# Redesigning a nanobody against ribosome-binding factor A

The starting design is a nanobody that sets all three of its binding loops, the CDRs, against ribosome-binding factor A from Rhodobacterales.

Target sequence: MKSKFGNKGMPSQRQLRVSELIKRKLADLILRMDFFDSNISTSSISISEVRCSPDLKVATAYVLSIGEHKTEDLVALLRVNTKELRYQLGKTLDLKYTPEIRFIQDISVDQMLRTERLLKDTKASLNFED

Starting nanobody: EVQLQASGGGLVQAGGSLRLSCAASGRIRVIYDMAWFRQAPGKEREFVTAISLSGRDKSYTDSVKGRFTISRDNAKNTVYLEMNSLKPEDTAVYYCATSKSLSSSRAGEESYYDYWGQGTQVTVSS

Backbone model:
Amino acid sequence: MKSKFGNKGMPSQRQLRVSELIKRKLADLILRMDFFDSNISTSSISISEVRCSPDLKVATAYVLSIGEHKTEDLVALLRVNTKELRYQLGKTLDLKYTPEIRFIQDISVDQMLRTERLLKDTKASLNFED
Amino acid sequence: EVQLQASGGGLVQAGGSLRLSCAASGRIRVIYDMAWFRQAPGKEREFVTAISLSGRDKSYTDSVKGRFTISRDNAKNTVYLEMNSLKPEDTAVYYCATSKSLSSSRAGEESYYDYWGQGTQVTVSS
């Protein structure tokens, strides 16, 4: 969790519904995307979360890698294809304005793994205090 | 199908600098991993440098470290090689190449790259 704003940053019910809809649609689009003359496995790209702005003009998709590819490379791949993905998304959404789509790395798994390593290191230290 | 156009070569005095460009065209959405190889007369083609799609992973052969810098502009589907402190031993045809996949562990392998440019001549005089 990155938020330090507590309840001030809580999304409305409309934001939550649109965020979940965009997440599902975007995941389907990415899975079926034709990357032209490539050996990229699209099943290795996961969208863990989508957060919409309050006015629904911007949707930020959090990206994880499930597999051998580095998440940074997958984010770069999606960013180059943002125009096409937004176009396809707009054809499936019934909104006045298709949100601008932003892709960023989901670092929550990395933070969880760092926390797990720190806990293991602390346990190892504490063993000497027995 | 992807076409690669390498440019920016030429004749330069030892200690000089050149900037090579490699632009991709054809039916593509993005250049994946990209590399520069070079082939001097009478020698086998050798790896020079590579850059990942994100630009975070860069590798260089030992003889060019600190002198050459690879970079990319994904909006232009173009990769650059800035060559400084050039030596006569850098004289070669420089080839750019790109992969169909994202595997930085294979960046130094010639067989990893699927598309190759025609090359651009770099000549460094004593």

All structures and binding changes here are computational predictions, unconfirmed by experiment. Residues are numbered sequentially along each chain, not by an antibody scheme.

The target offers a helix, with Glu72 and Asp73 at one end and nonpolar Leu77 and Val80 further along, beside a loop spanning Phe35 to Ile40. In the nanobody's CDR1, Tyr32 reaches across target Ser38, Ile40 and Leu77. CDR2 meets the charged end of the helix, where binder Ser54 hydrogen-bonds to target Asp73 and binder Asp57 pairs with target Lys70. From CDR3, Lys100 forms a salt bridge with target Asp37, while Leu102 rests against target Ile40, His69 and Asp73.

Each variant is built on the running best and compared with it.

## R56K and K100R

With R56K and K100R, predicted binding is stronger. Binder Arg100 keeps the lysine's salt bridge to target Asp37 and backbone bond to Asn39, and adds packing and a further hydrogen bond with Asn39. Binder Lys56 still touches target Glu72 but loses the arginine's salt bridge. The extra hydrogen bonding may outweigh that loss, though neither replacement is tested alone. Both enter the running best.

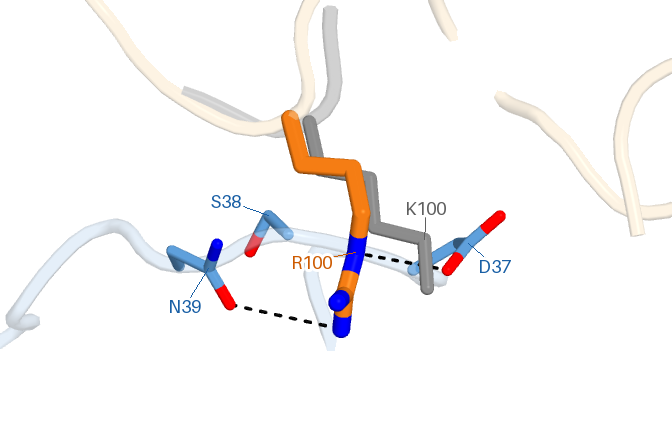
K100R beside target Asp37, Ser38 and Asn39, with the old side chain in gray, the new one in orange and target residues in blue. Dashes in these pictures mark polar contacts in a single prediction; the text counts only contacts that most of the models share.

## I31V, R100K and L102F

The calculation favors I31V, R100K and L102F. Binder Phe102 retains the leucine's contacts and also reaches target Leu74 and Leu77, suggesting that the larger ring fills this nonpolar patch more completely. Back at lysine, binder position 100 gives up the extra hydrogen bond but keeps its salt bridge. Position 31 makes no lasting contact before or after. All three replacements carry forward.

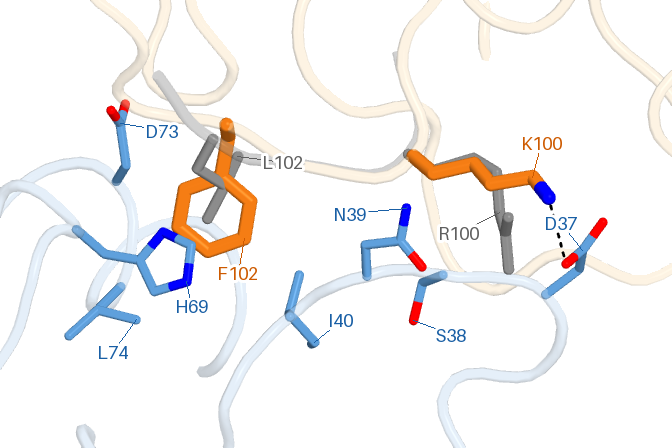
L102F and R100K with target Asp37 to Ile40, His69, Asp73 and Leu74.

## D57S, S101R and Y115D

Predicted binding is far weaker with D57S, S101R and Y115D. No reliable pose emerges, so only the old contacts offer clues. Binder Asp57 pairs with target Lys70, while binder Ser101 and Tyr115 hydrogen-bond to target Asn39 and Asp37, respectively. Serine cannot sustain the salt bridge, and an aspartate at 115 could repel Asp37. The running best stays.

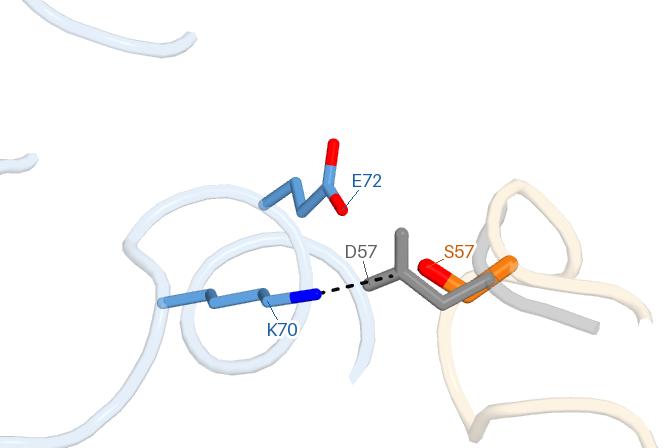
D57S near target Lys70 and Glu72.

## R27I, Y32D and S101R

R27I, Y32D and S101R have a large negative predicted effect and are dropped. The variant's placement is uncertain. In the running best, binder Arg27 pairs with target Asp34, and binder Tyr32 covers target Ser38 and Ile40. Isoleucine removes the first attraction, and aspartate may put a charge against nonpolar surface. Binder Arg101 could also crowd target Asn39.

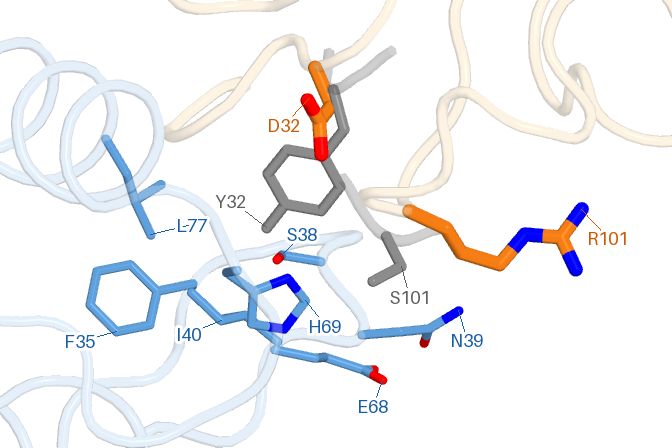
Y32D and S101R among target residues including Ser38, Asn39 and Ile40.

## S52D, F102Y and S103F

Together, S52D, F102Y and S103F are strongly disfavored by the calculation, which finds no dependable pose. Binder Ser52 lies at the edge of target Asp73, so an aspartate there risks repulsion. Tyrosine at 102 would bring a hydroxyl toward the target's leucines, and phenylalanine at 103 cannot reproduce the serine's hydrogen bonds to target Asp73 and the Lys70 backbone. None is kept.

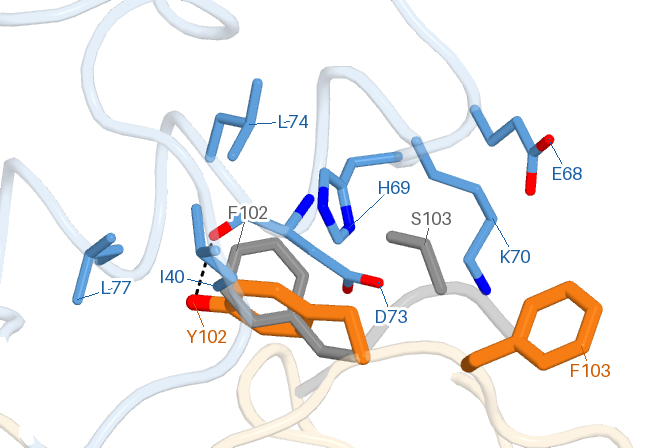
F102Y and S103F with nearby target residues, including His69, Lys70, Asp73 and Leu74.

## S54N, D57V and S103A

S54N, D57V and S103A sharply reduce predicted binding, leaving the running best in place. The new geometry is unresolved, but all three original residues engage one polar patch: both binder serines hydrogen-bond to target Asp73, and binder Asp57 pairs with target Lys70. Valine and alanine lack the necessary polar groups, and asparagine may be too long to stand in for serine.

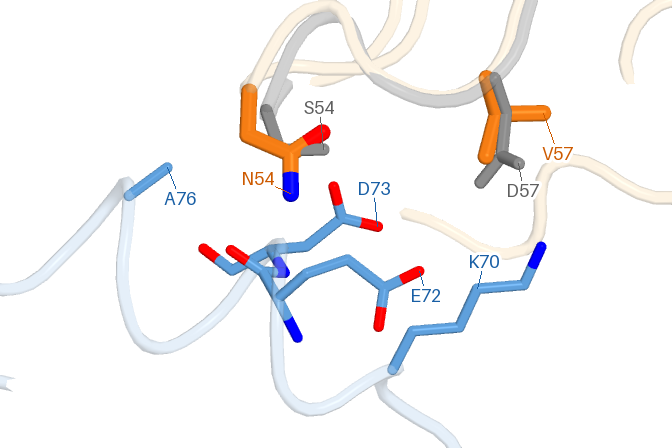
S54N and D57V laid onto the earlier design's pose, beside target Lys70, Glu72, Asp73 and Ala76.

## Y32R, D57N and K100S

The predicted effect of Y32R, D57N and K100S is strongly negative, and the variant is set aside. It cannot be placed reliably. Neutral residues at binder positions 57 and 100 would forfeit the salt bridges to target Lys70 and Asp37, plausibly loosening both sides of the site. Arginine at 32 may also be a poor neighbor for target Ile40.

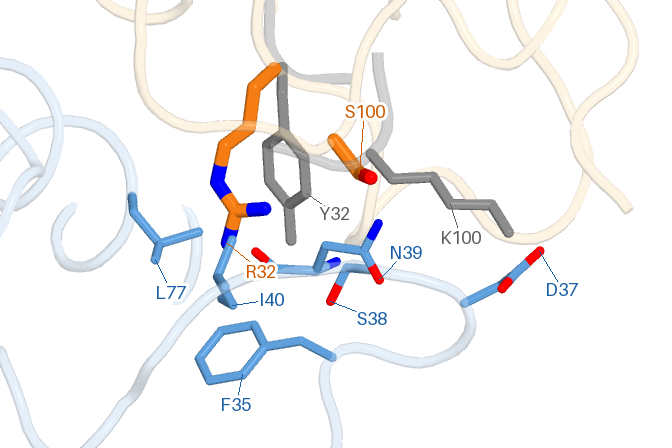
Y32R and K100S superimposed on the earlier design's pose, with target residues including Asp37, Ser38 and Ile40.

## Y32M and S103L

With Y32M and S103L, predicted binding is much weaker. Binder Met32 keeps the tyrosine's contact with target Ile40 and trades Ser38 for Leu77. Binder Leu103 merely grazes target Glu68, losing the serine's packing and its hydrogen bonds to Lys70 and Asp73. Next door, binder Phe102 loses its backbone bond to target His69. The disruption around position 103 looks the likelier cause, and the pair is not retained.

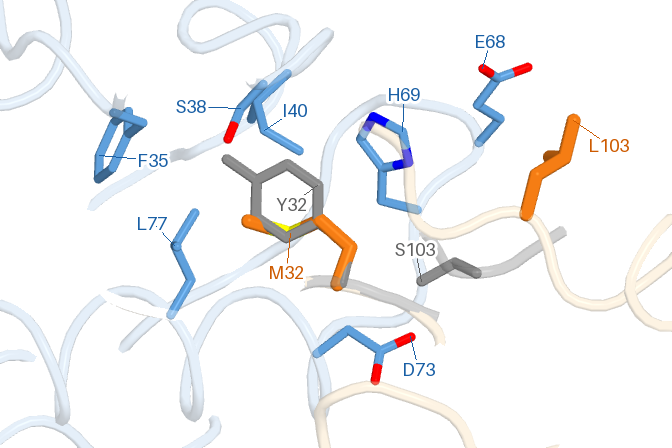
Y32M and S103L amid target residues including Ile40, Glu68, His69, Asp73 and Leu77.

## K56E, F102L and A107V

The calculation heavily disfavors K56E, F102L and A107V, so the running best stands. Binder Leu102 falls short of target Leu74 and Leu77, which the phenylalanine reaches. Binder Glu56 lies against target Glu72, placing an acid where lysine made only glancing contact. Reduced packing and like charges could both contribute. Neither residue at binder position 107 engages the target steadily.

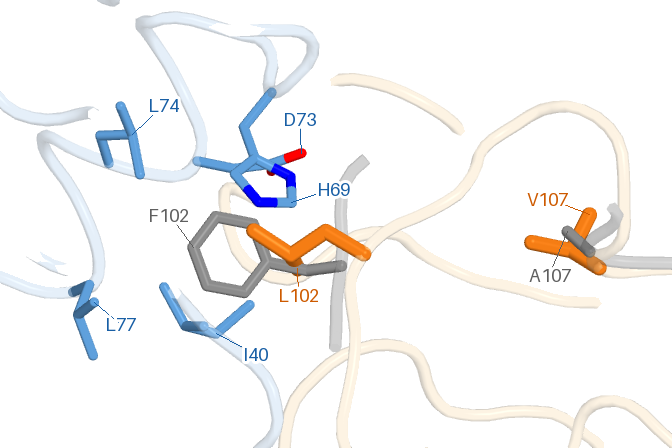
F102L and A107V, shown with target Ile40, His69, Asp73, Leu74 and Leu77.

## D33N, D57S and F102L

Predicted binding is greatly reduced by D33N, D57S and F102L, and none carries forward. Without a trustworthy pose, the likely costs are the salt bridge from binder Asp57 to target Lys70 and the reach of the Phe102 ring. Binder Asp33 has no persistent target contact, so the contacts say little about replacing it.

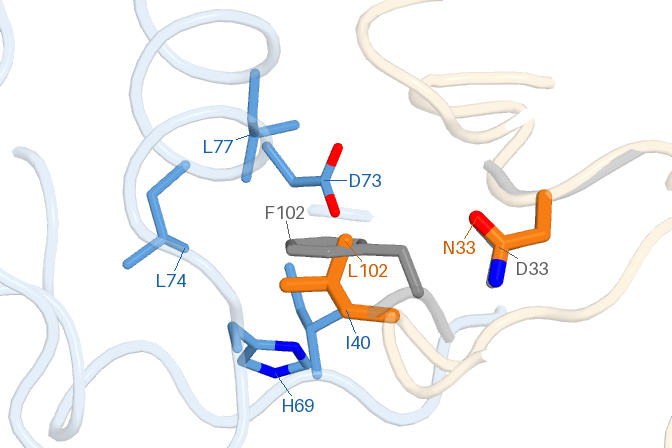
F102L and D33N laid onto the earlier design's pose, with target Ile40, His69, Asp73, Leu74 and Leu77.

## R29K, D57G and F102R

R29K, D57G and F102R give far weaker predicted binding and are discarded. The model settles on no clear arrangement. Arginine at binder position 102 would push a charge toward target Ile40, Leu74 and Leu77, and glycine at 57 removes the partner of target Lys70. Lysine may also fail to match binder Arg29, which spreads across target Met33 to Phe36 and Asn81.

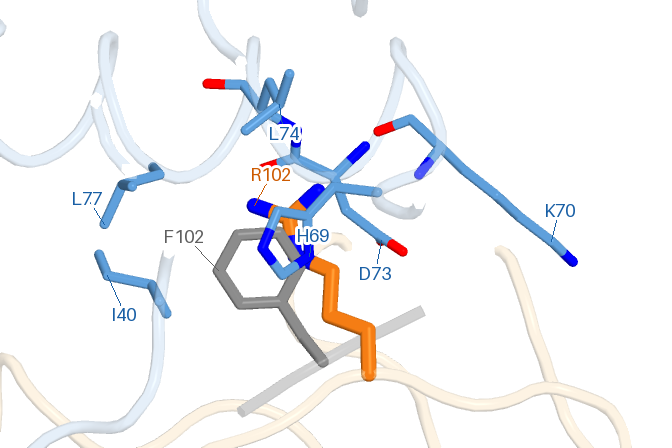
F102R overlaid on the earlier design's pose, among target residues including Ile40, Asp73, Leu74 and Leu77.

## R29W, D57E and S103T

For R29W, D57E and S103T, the predicted effect is large and negative. Binder Trp29 touches only target Asn81, giving up the arginine's hold on Met33 to Phe36. Binder Thr103 loses the serine's hydrogen bonds despite having a hydroxyl, perhaps because its extra methyl does not fit. Binder Glu57 preserves the salt bridge to target Lys70, so that pairing alone appears insufficient. The running best is unchanged.

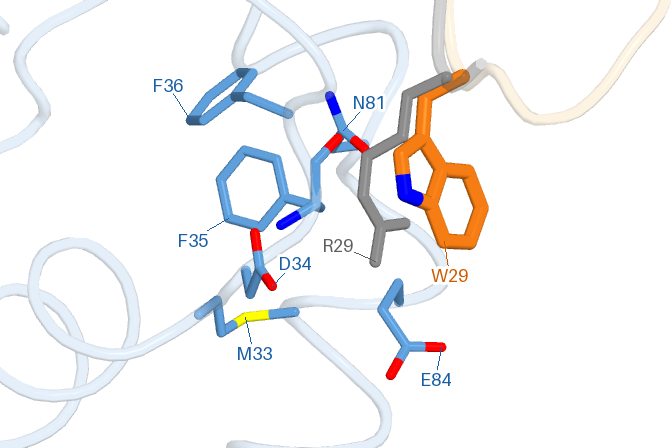
R29W alongside target Met33 to Phe36, Asn81 and Glu84.

## D33N, F102L and Y113W

D33N, F102L and Y113W reduce predicted binding by a wide margin and are not kept. The nanobody shifts, with its Leu102 losing target Leu74 and Leu77 and switching its backbone bond from His69 to Asp37. Binder Asn33 picks up target Phe128, while position 113 still makes no steady contact. The new contacts apparently fail to compensate for those lost.

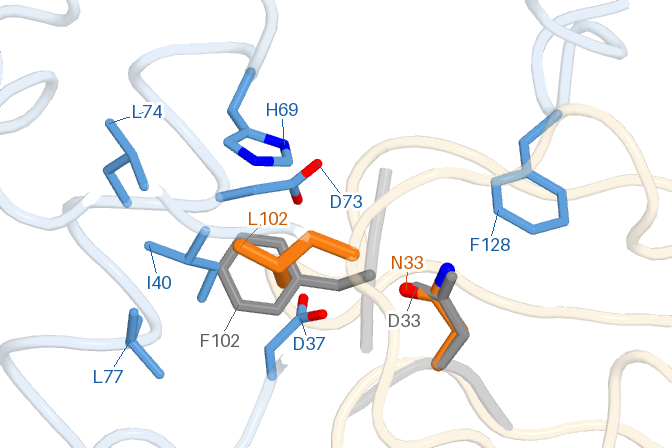
F102L and D33N, with the old binder laid onto the new pose, near target residues including Asp37, Ile40, Leu77 and Phe128.

## Y32M, L53P and G108R

Predicted binding is improved with Y32M, L53P and G108R. The replaced residues' own contacts do not explain why: binder Met32 keeps target Ile40 but loses Ser38, binder Pro53 keeps target Asp73 but loses Leu77, and position 108 has no steady contact either way.

The benefit may come from CDR1 resettling. Binder Val31 now meets target Leu77, and binder Arg29 gains a backbone bond to target Asn81 and packing against Glu84, although binder Arg27 releases target Asp34 and Phe36. This variant becomes the running best.

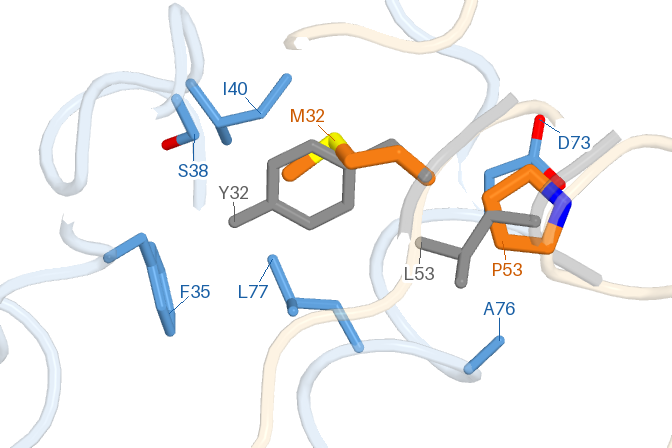
Y32M and L53P with target residues including Ser38, Ile40, Asp73 and Leu77.

## P53L, F102L and S104T

P53L, F102L and S104T weaken predicted binding and are left behind. In a shifted pose, binder Leu53 gains target Ala76 and Leu77, and binder Thr104 gains target Lys70 and Phe128. However, binder Leu102 loses target Leu74 and Leu77, and binder Val31 loses target Leu77 and Val80. The packing surrendered may matter more than the packing gained.

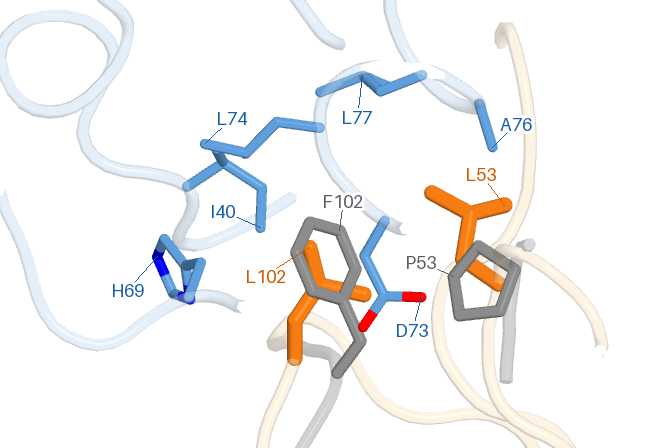
F102L and P53L against target Ile40, His69, Asp73, Leu74, Ala76 and Leu77.

## The resulting design

The overall best is the variant that introduces Y32M, L53P and G108R. It also inherits I31V, R56K and L102F. Its predicted binding is far stronger than the starting design's, and its interface is modelled with confidence.

Final nanobody: EVQLQASGGGLVQAGGSLRLSCAASGRIRVVMDMAWFRQAPGKEREFVTAISPSGKDKSYTDSVKGRFTISRDNAKNTVYLEMNSLKPEDTAVYYCATSKSFSSSRAREESYYDYWGQGTQVTVSS

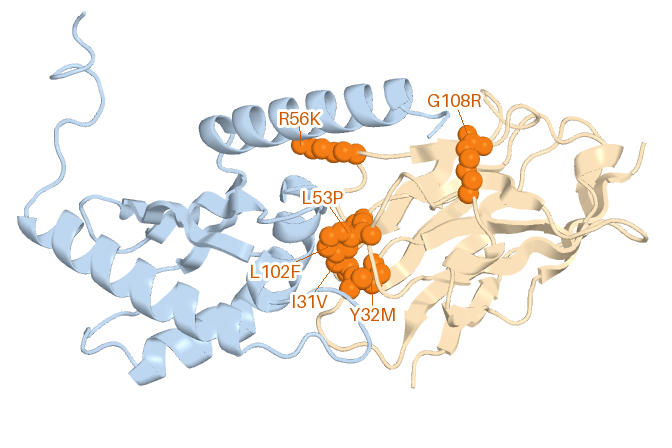
The whole final complex, with the target in pale blue, the binder in pale orange and side chains that differ from the start as orange spheres.

## What this target wants from a binder

Because the replacements come in groups, preferences at single positions are inferences.

The predictions favor nonpolar cover over target Ile40, Leu74, Leu77 and Val80. Binder Phe102 is central, supported by Val31 and Met32. Every variant that trades this phenylalanine for leucine, tyrosine or arginine is disfavored. Position 32 accommodates tyrosine or methionine, while variants with a charge there fare poorly.

Around target Asp73, the predictions favor small hydrogen-bonding side chains, namely binder Ser52 and Ser54. Ser103 also seems worth keeping: every variant replacing it is disfavored, although it is not among the final design's contacts.

At the edges, binder Asp57 supplies an acid for target Lys70. Lysine or arginine at binder position 100 supplies a base for target Asp37, which also accepts a hydrogen bond from binder Tyr115. Binder Arg29 offers a long polar side chain to target Asn81 and Glu84.

Overall, the predictions favor preserving those partners while avoiding charge in the nonpolar center, extra bulk at binder positions 101 and 103, and neutral replacements for Asp57 or Lys100.